# Designing a nanobody against a Lactococcus helix-turn-helix regulator

The target is a helix-turn-helix transcriptional regulator from Lactococcus, or possibly one domain of it.

Target sequence: MHKNRLKEIRLEKGLTQKQLAQSLEVSPQMVLSWEKGLRNPKESTLEKIANALDVPVDYLTGKIYQIDLTVYEPSEDDIRAVKELIDNYFKKRKK

Starting nanobody: EVQLVESGGGLVQPGGSLRLSCAASGRTFSAYVMGWFRQAPGKGRELVASISRKGKVTYYPDSVEGRFTISRDNAKRMVYLQMNSLRAEDTAVYYCAAGKIISEDTPPDYWGQGTQVTVSS

This is the structural model for those sequences.
Amino acid sequence: MHKNRLKEIRLEKGLTQKQLAQSLEVSPQMVLSWEKGLRNPKESTLEKIANALDVPVDYLTGKIYQIDLTVYEPSEDDIRAVKELIDNYFKKRKK
Amino acid sequence: EVQLVESGGGLVQPGGSLRLSCAASGRTFSAYVMGWFRQAPGKGRELVASISRKGKVTYYPDSVEGRFTISRDNAKRMVYLQMNSLRAEDTAVYYCAAGKIISEDTPPDYWGQGTQVTVSS
């Protein structure tokens, strides 16, 4: 089973379990159970969760990775600098 | 840094409606979860609505659910609170708030100055 990313993404979006649960019309305990891996949401429920969190389903299920820079209030120059840092990190990181 | 200015408060009869506005200044508006809190005389501030950064997730406590609606317009840097079916117990100063998270357990990062709402016959 792939590692559950729901908690990480929920916190990244600034939402409490209670806030996400109300939006999805489920209990906060259901959100907790999903985050702990005690219950697995159906595919249709995963789509609702991903839509509420404004992320692709593949990001929620760990098939892709994204970095949201919005919290740093970046300029276009900042974004270019960060892309260069990422590229340089992976160039220097030998397998 | 965010500055928040509320408007739209006033005197309204029970059962009436009122719409509050919050104007935000600063380039960071879309990076924040937004909310409305209220403070009745002699009481602490309580959360009455929150809205996620892109507006897709809203939250209301039971005391106002079904009567209050929060919305935001990120292009105009505005947050709104539509209050319907107002009751005397809704009388309070209403504050706009911004934060990385908006909850009853964690103070928001920024507060507005507040706008008075009075519900009275």

The site spans target L11 to S23, where a short loop (G14, L15, T16) joins two helices, along with target N51, A52, D54, D68 and T70 to E73. Numbering runs sequentially along each chain, without an antibody scheme. The nanobody's binding loops are CDR1, CDR2 and CDR3.

All structures and binding changes here are computed predictions, not measurements. Each trial mutates the best nanobody so far, called the parent sequence, and is compared with it.

## CDR1 and the neighboring loops

Trial 1. Do V33->I in CDR1 and R53->I in CDR2 improve complementarity with the target?

Prediction: No, binding worsens. Binder I33 lies against target G14 as valine does. Binder R53, however, rests on target K13 and hydrogen-bonds to the backbone of E12 and K13, whereas isoleucine finds no lasting partner. Binder I101 also loses target G14 and T16. The missing hydrogen bonds are a plausible cause, though the mutations are not tested separately. Neither is kept.

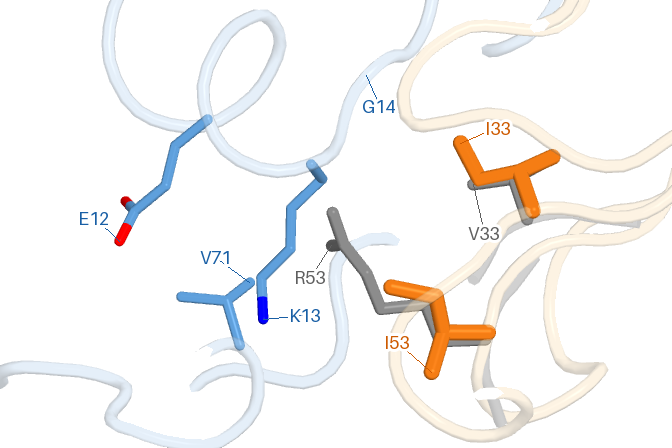
R53->I and V33->I near target E12, K13 and G14, with old side chains gray, new ones orange and target residues blue. Dashes in these pictures mark polar contacts in a single prediction; the description keeps to bonds found in a majority of the models.

Trial 2. Does the variant with T28->Y and S30->L, both in CDR1, lose or gain affinity?

Prediction: It gains affinity. The binder's small T28 and S30 only graze target E73 and T70, respectively. Their replacements make fuller contact, Y28 with target Y72 and L30 with target V71. Together they probably bury more nonpolar surface, and both enter the parent sequence.

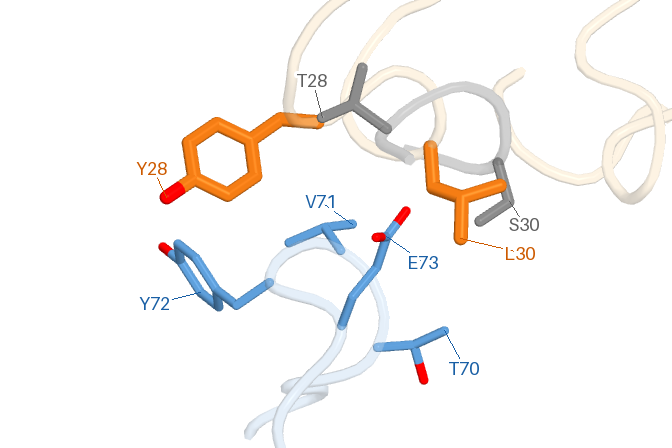
S30->L and T28->Y beside target T70, V71, Y72 and E73.

Trial 3. Is the CDR3 variant with I101->S and I102->H an improvement over the parent sequence?

Prediction: No, it is a large step backward. In the parent sequence, binder I101 sits against target G14 and T16, and the backbone of binder I102 hydrogen-bonds to target Q19. The variant cannot be placed reliably on the target, so blaming the loss of hydrophobic side chains is only a guess. Both mutations are dropped.

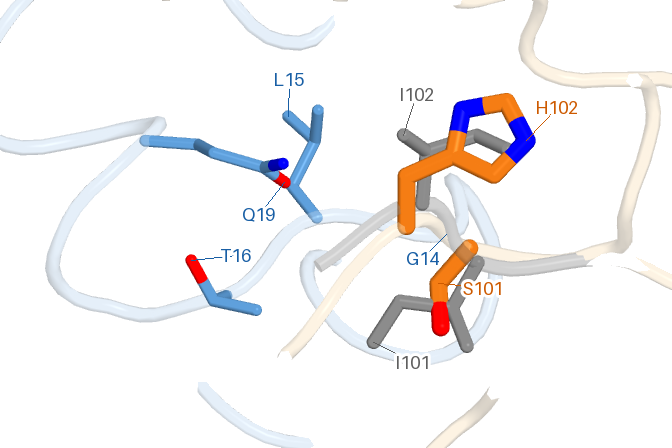
I102->H and I101->S near target G14, L15, T16 and Q19.

Trial 4. Should K54->S in CDR2 be avoided?

Prediction: No, it boosts binding. Binder K54 touches target D54 and forms salt bridges with target D54 and D68, while serine simply rests against D54. These contacts do not explain the gain. Perhaps confining a long, charged side chain and stripping away its water costs more than the salt bridges repay. The serine is carried forward.

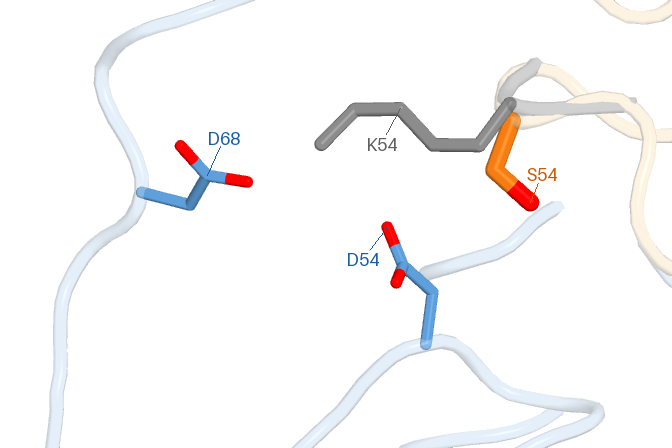
Binder K54->S beside target D54 and D68.

Trial 5. Which binds more strongly, the parent sequence or a variant with L30->I in CDR1 and R53->M in CDR2?

Prediction: The parent sequence, by a wide margin, so it stays. Binder L30 contacts target V71 and E73, and binder R53 lies against target K13 despite their like charges. The variant has no trustworthy modelled arrangement to compare. As in trial 1, a setback accompanies the removal of R53, but a second mutation again prevents assigning blame.

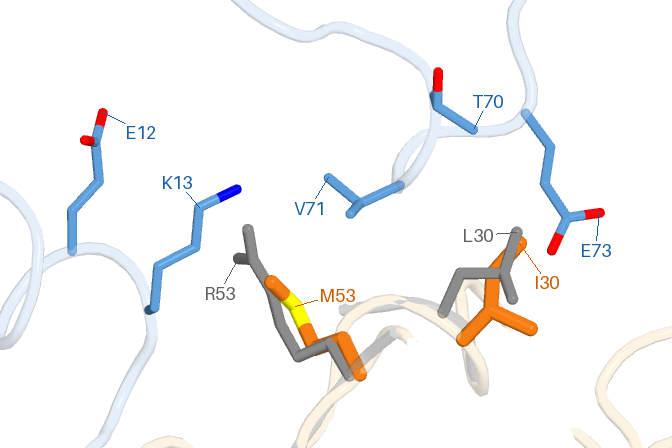
L30->I and R53->M, laid onto the earlier design's pose, near target E12, K13, V71 and E73.

Trial 6. Does the CDR1 variant L30->R hold on to the target more tightly?

Prediction: Seemingly not; its grip stays similar. Leucine sits against target V71 and E73, while arginine only brushes target T70 and V71. Close packing at binder position 30 therefore looks dispensable. Leucine remains.

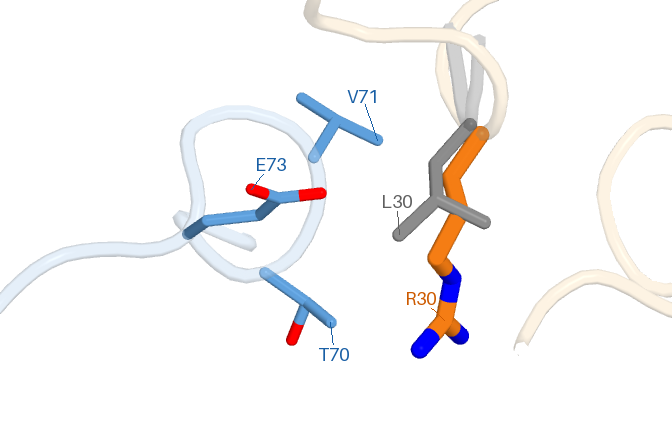
L30->R near target T70, V71 and E73.

## The CDR2 face

Trial 7. Does S54->D in CDR2 improve the fit at the interface?

Prediction: No, binding worsens sharply. Serine's contact with target D54 gives way to a salt bridge between the new aspartate and target K13. Binder S52 and V57 also pick up K13, but binder V33 loses target G14, binder V57 loses target S23, and binder K56 loses its hydrogen bond to target N51. Repulsion from target D54 may displace the loop. The mutation is discarded.

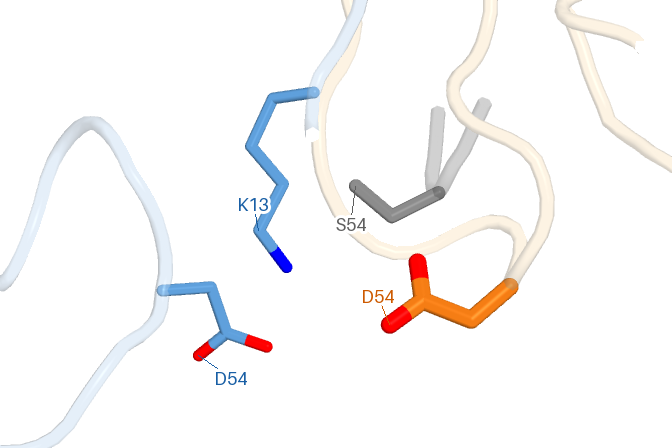
Binder S54->D with target K13 and D54.

Trial 8. Could you tell me whether S54->I, at the same position, loses or gains affinity?

Prediction: It loses affinity. Isoleucine touches target D54 just as serine does, so the contacts offer no explanation. A branched, nonpolar side chain may be a poorer neighbor for a carboxylate than a small polar one. Serine stays.

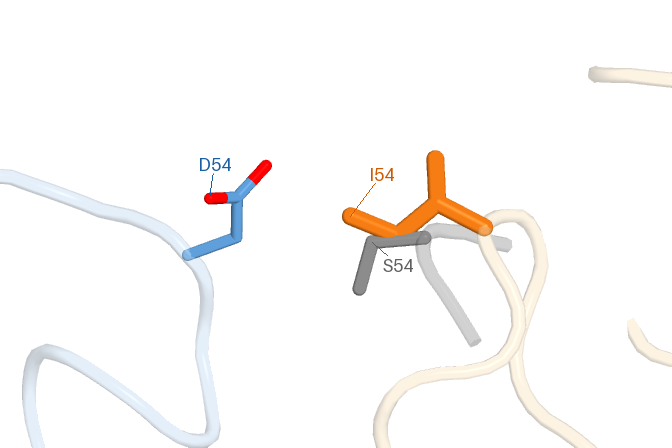
Binder S54->I beside target D54.

Trial 9. Is Y59->S in CDR2 an improvement for binding the target?

Prediction: No, it is a step backward. Binder Y59 lies across target K18, Q19 and Q22 and hydrogen-bonds to K18. Serine touches Q19 and hydrogen-bonds to Q22 but no longer reaches K18. The salt bridge from binder E104 to target K18 disappears too, as does binder I101's contact with target G14. New hydrogen bonds, from binder S50 to target Q19 and binder E65 to target Q22, apparently cannot replace the ring's broad coverage. Tyrosine is retained.

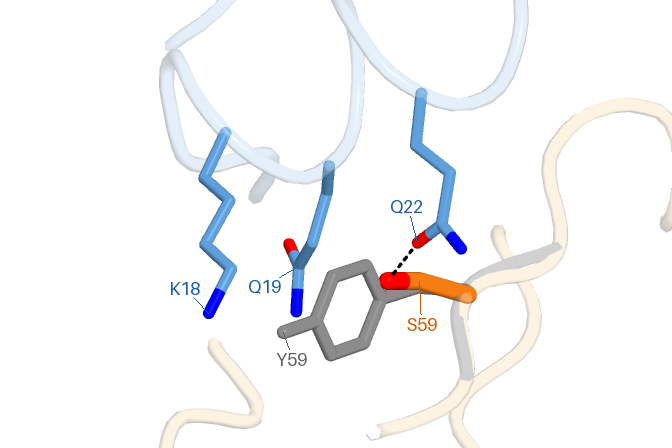
Y59->S against target K18, Q19 and Q22.

## CDR1 and CDR3

Trial 10. Should the pairing of L30->Y in CDR1 and I101->Y in CDR3 be avoided?

Prediction: Yes, binding drops. Binder Y30 keeps leucine's contacts with target V71 and E73. Binder Y101 stays on target G14 and adds a hydrogen bond to the backbone of target L11, while binder K56 gains contact with target A52. Nothing in these contacts accounts for the loss, though the rings may be awkward to accommodate. Neither is kept.

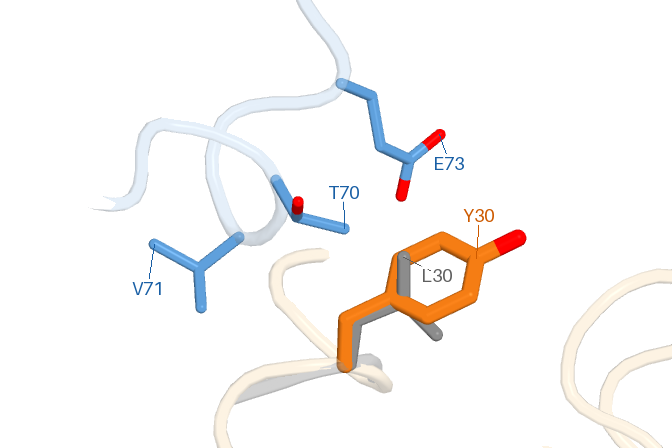
L30->Y near target T70, V71 and E73.

Trial 11. How does Y28->T in CDR1, with I101->R in CDR3, rank against the parent sequence?

Prediction: They look equivalent. Binder position 28 gives up target Y72 and only skims V71 and E73, and binder L30 loses V71. Binder R101 meets target G14 as isoleucine does. Both mutations may be neutral, or their effects may cancel. The parent sequence is unchanged.

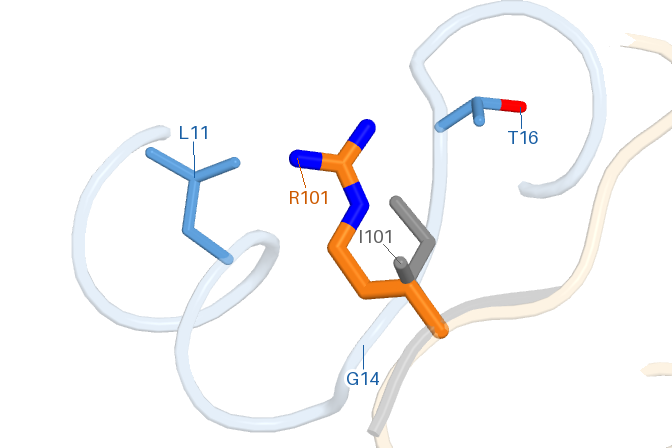
I101->R near target L11, G14 and T16.

## CDR2 and the loops around it

Trial 12. Does V57->P in CDR2 give a tighter hold on the target?

Prediction: Seemingly not; the grip loosens greatly. Binder V57 nestles among target L15, S23 and A52, whereas proline makes no stable contact. Binder S54 loses target D54, and binder K56 loses its hydrogen bond to target N51 and its salt bridge to target D54. Proline restricts the backbone and lacks an amide hydrogen, so it probably distorts this whole stretch. Valine stays.

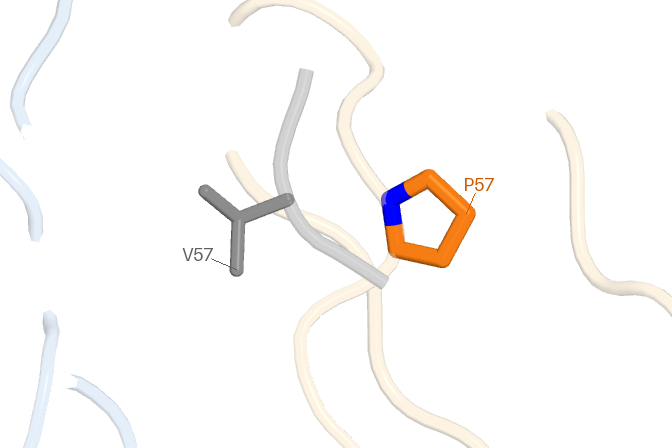
V57->P, with the old binder laid onto the new pose and no target residue close enough to draw.

Trial 13. Do A31->W in CDR1 and K56->Y in CDR2 make the surfaces more complementary?

Prediction: No, binding becomes much worse. Binder W31 keeps alanine's contact with target V71 and also reaches Y72. Binder Y56 still touches target D54 but lacks lysine's salt bridge to it and hydrogen bond to target N51. Those losses, the tryptophan's bulk, or both could be responsible. The pair is dropped.

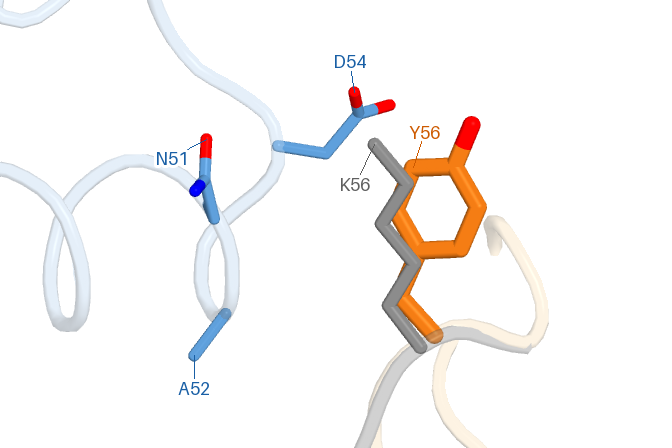
K56->Y near target N51, A52 and D54.

Trial 14. Is affinity lost or gained with K100->E and I101->T in CDR3?

Prediction: Neither gain nor loss. Binder position 100 hardly meets target G14 with either charge. Binder T101 preserves isoleucine's contact with G14 and adds a hydrogen bond to its backbone, with no net benefit for the pair. The parent sequence stands.

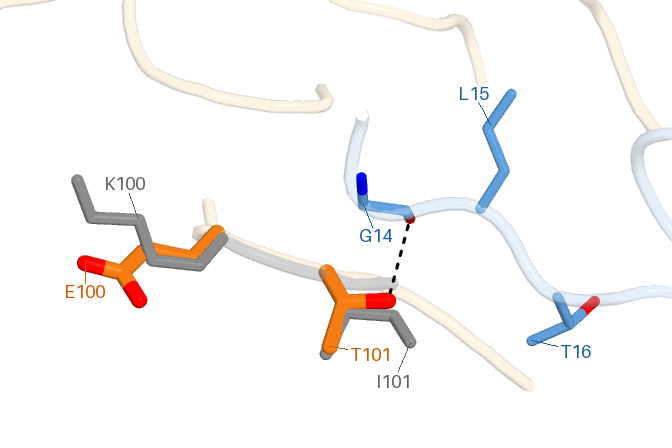
I101->T and K100->E beside target G14, L15 and T16.

Trial 15. Is K56->F in CDR2 an improvement over the parent sequence?

Prediction: No, it weakens binding. Like tyrosine, phenylalanine rests on target D54 without lysine's salt bridge or its hydrogen bond to target N51. This mutation comes alone, so it is more direct evidence that the charged amino group matters. Lysine is retained.

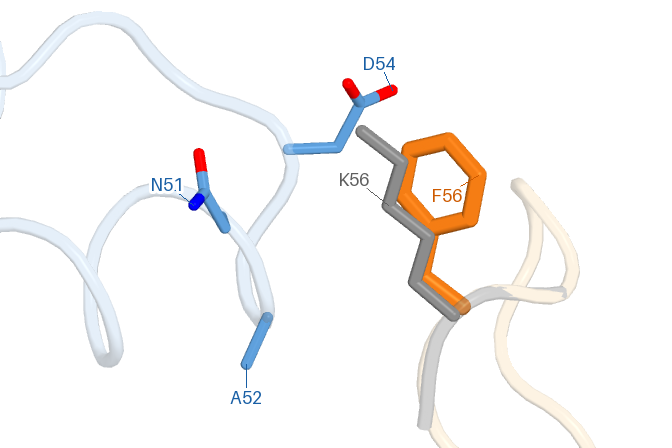
K56->F near target N51, A52 and D54.

Trial 16. Should I101->R together with I102->V, both in CDR3, be avoided?

Prediction: No, the pair boosts binding. Binder R101 keeps the contact with target G14, and binder V102 keeps the backbone hydrogen bond to target Q19. Binder S50 gains a hydrogen bond to Q19, suggesting a subtle reseating. Neither mutation is tested alone, so the credit belongs to the pair, and both are kept.

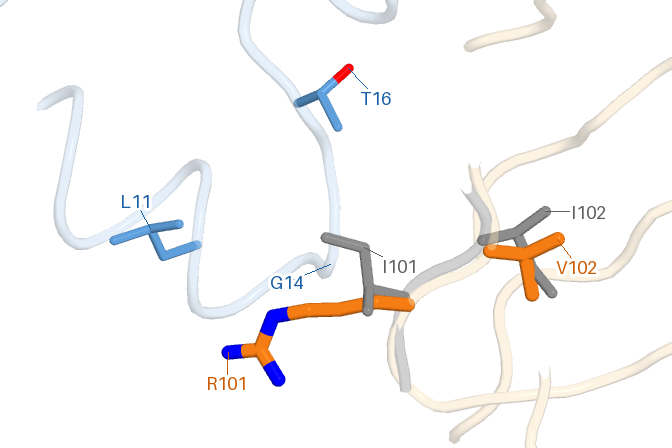
I101->R and I102->V near target L11, G14 and T16.

## The whole interface

The best design carries T28->Y, S30->L, K54->S, I101->R and I102->V. Its interface is modelled with confidence, and it is predicted to bind far better than the starting nanobody.

Final nanobody: EVQLVESGGGLVQPGGSLRLSCAASGRYFLAYVMGWFRQAPGKGRELVASISRSGKVTYYPDSVEGRFTISRDNAKRMVYLQMNSLRAEDTAVYYCAAGKRVSEDTPPDYWGQGTQVTVSS

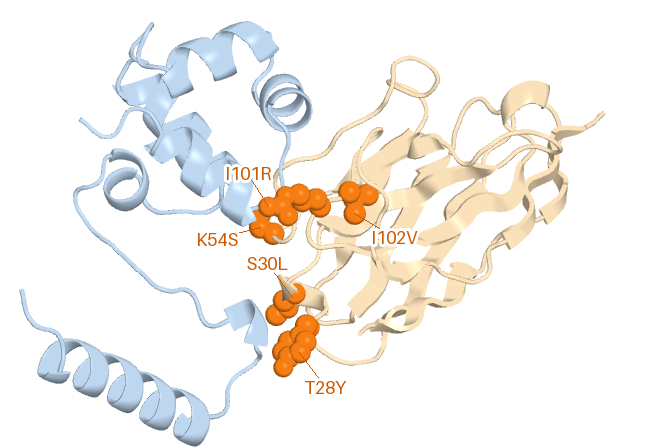
The final complex, with the target pale blue, the binder pale orange and side chains that differ from the start as orange spheres.

What does this target want from a binder?

The predictions favor an interface built on CDR2. Binder position 56 prefers lysine to an aromatic ring opposite target N51 and D54. Valine at 57 fits among target L15, L20, S23 and A52, and tyrosine at 59 covers target K18, Q19 and Q22. Binder position 54 does best with small, uncharged serine. Binder R53, which hydrogen-bonds to the backbone of target E12, looks worth keeping, though that evidence comes from paired mutations.

In CDR1, the predictions favor Y28 with L30 against target Y72 and V71, although position 30 also tolerates arginine. In CDR3, they favor R101 with V102 beside target G14 and Q19.

They disfavor aspartate at binder position 54 and proline at 57 strongly, and isoleucine at 54, phenylalanine at 56 and serine at 59 plainly. Among pairs, binder S101 with H102, I30 with M53, and W31 with Y56 fare especially badly. An added hydrogen bond or salt bridge does not guarantee better predicted binding, particularly when existing packing is lost.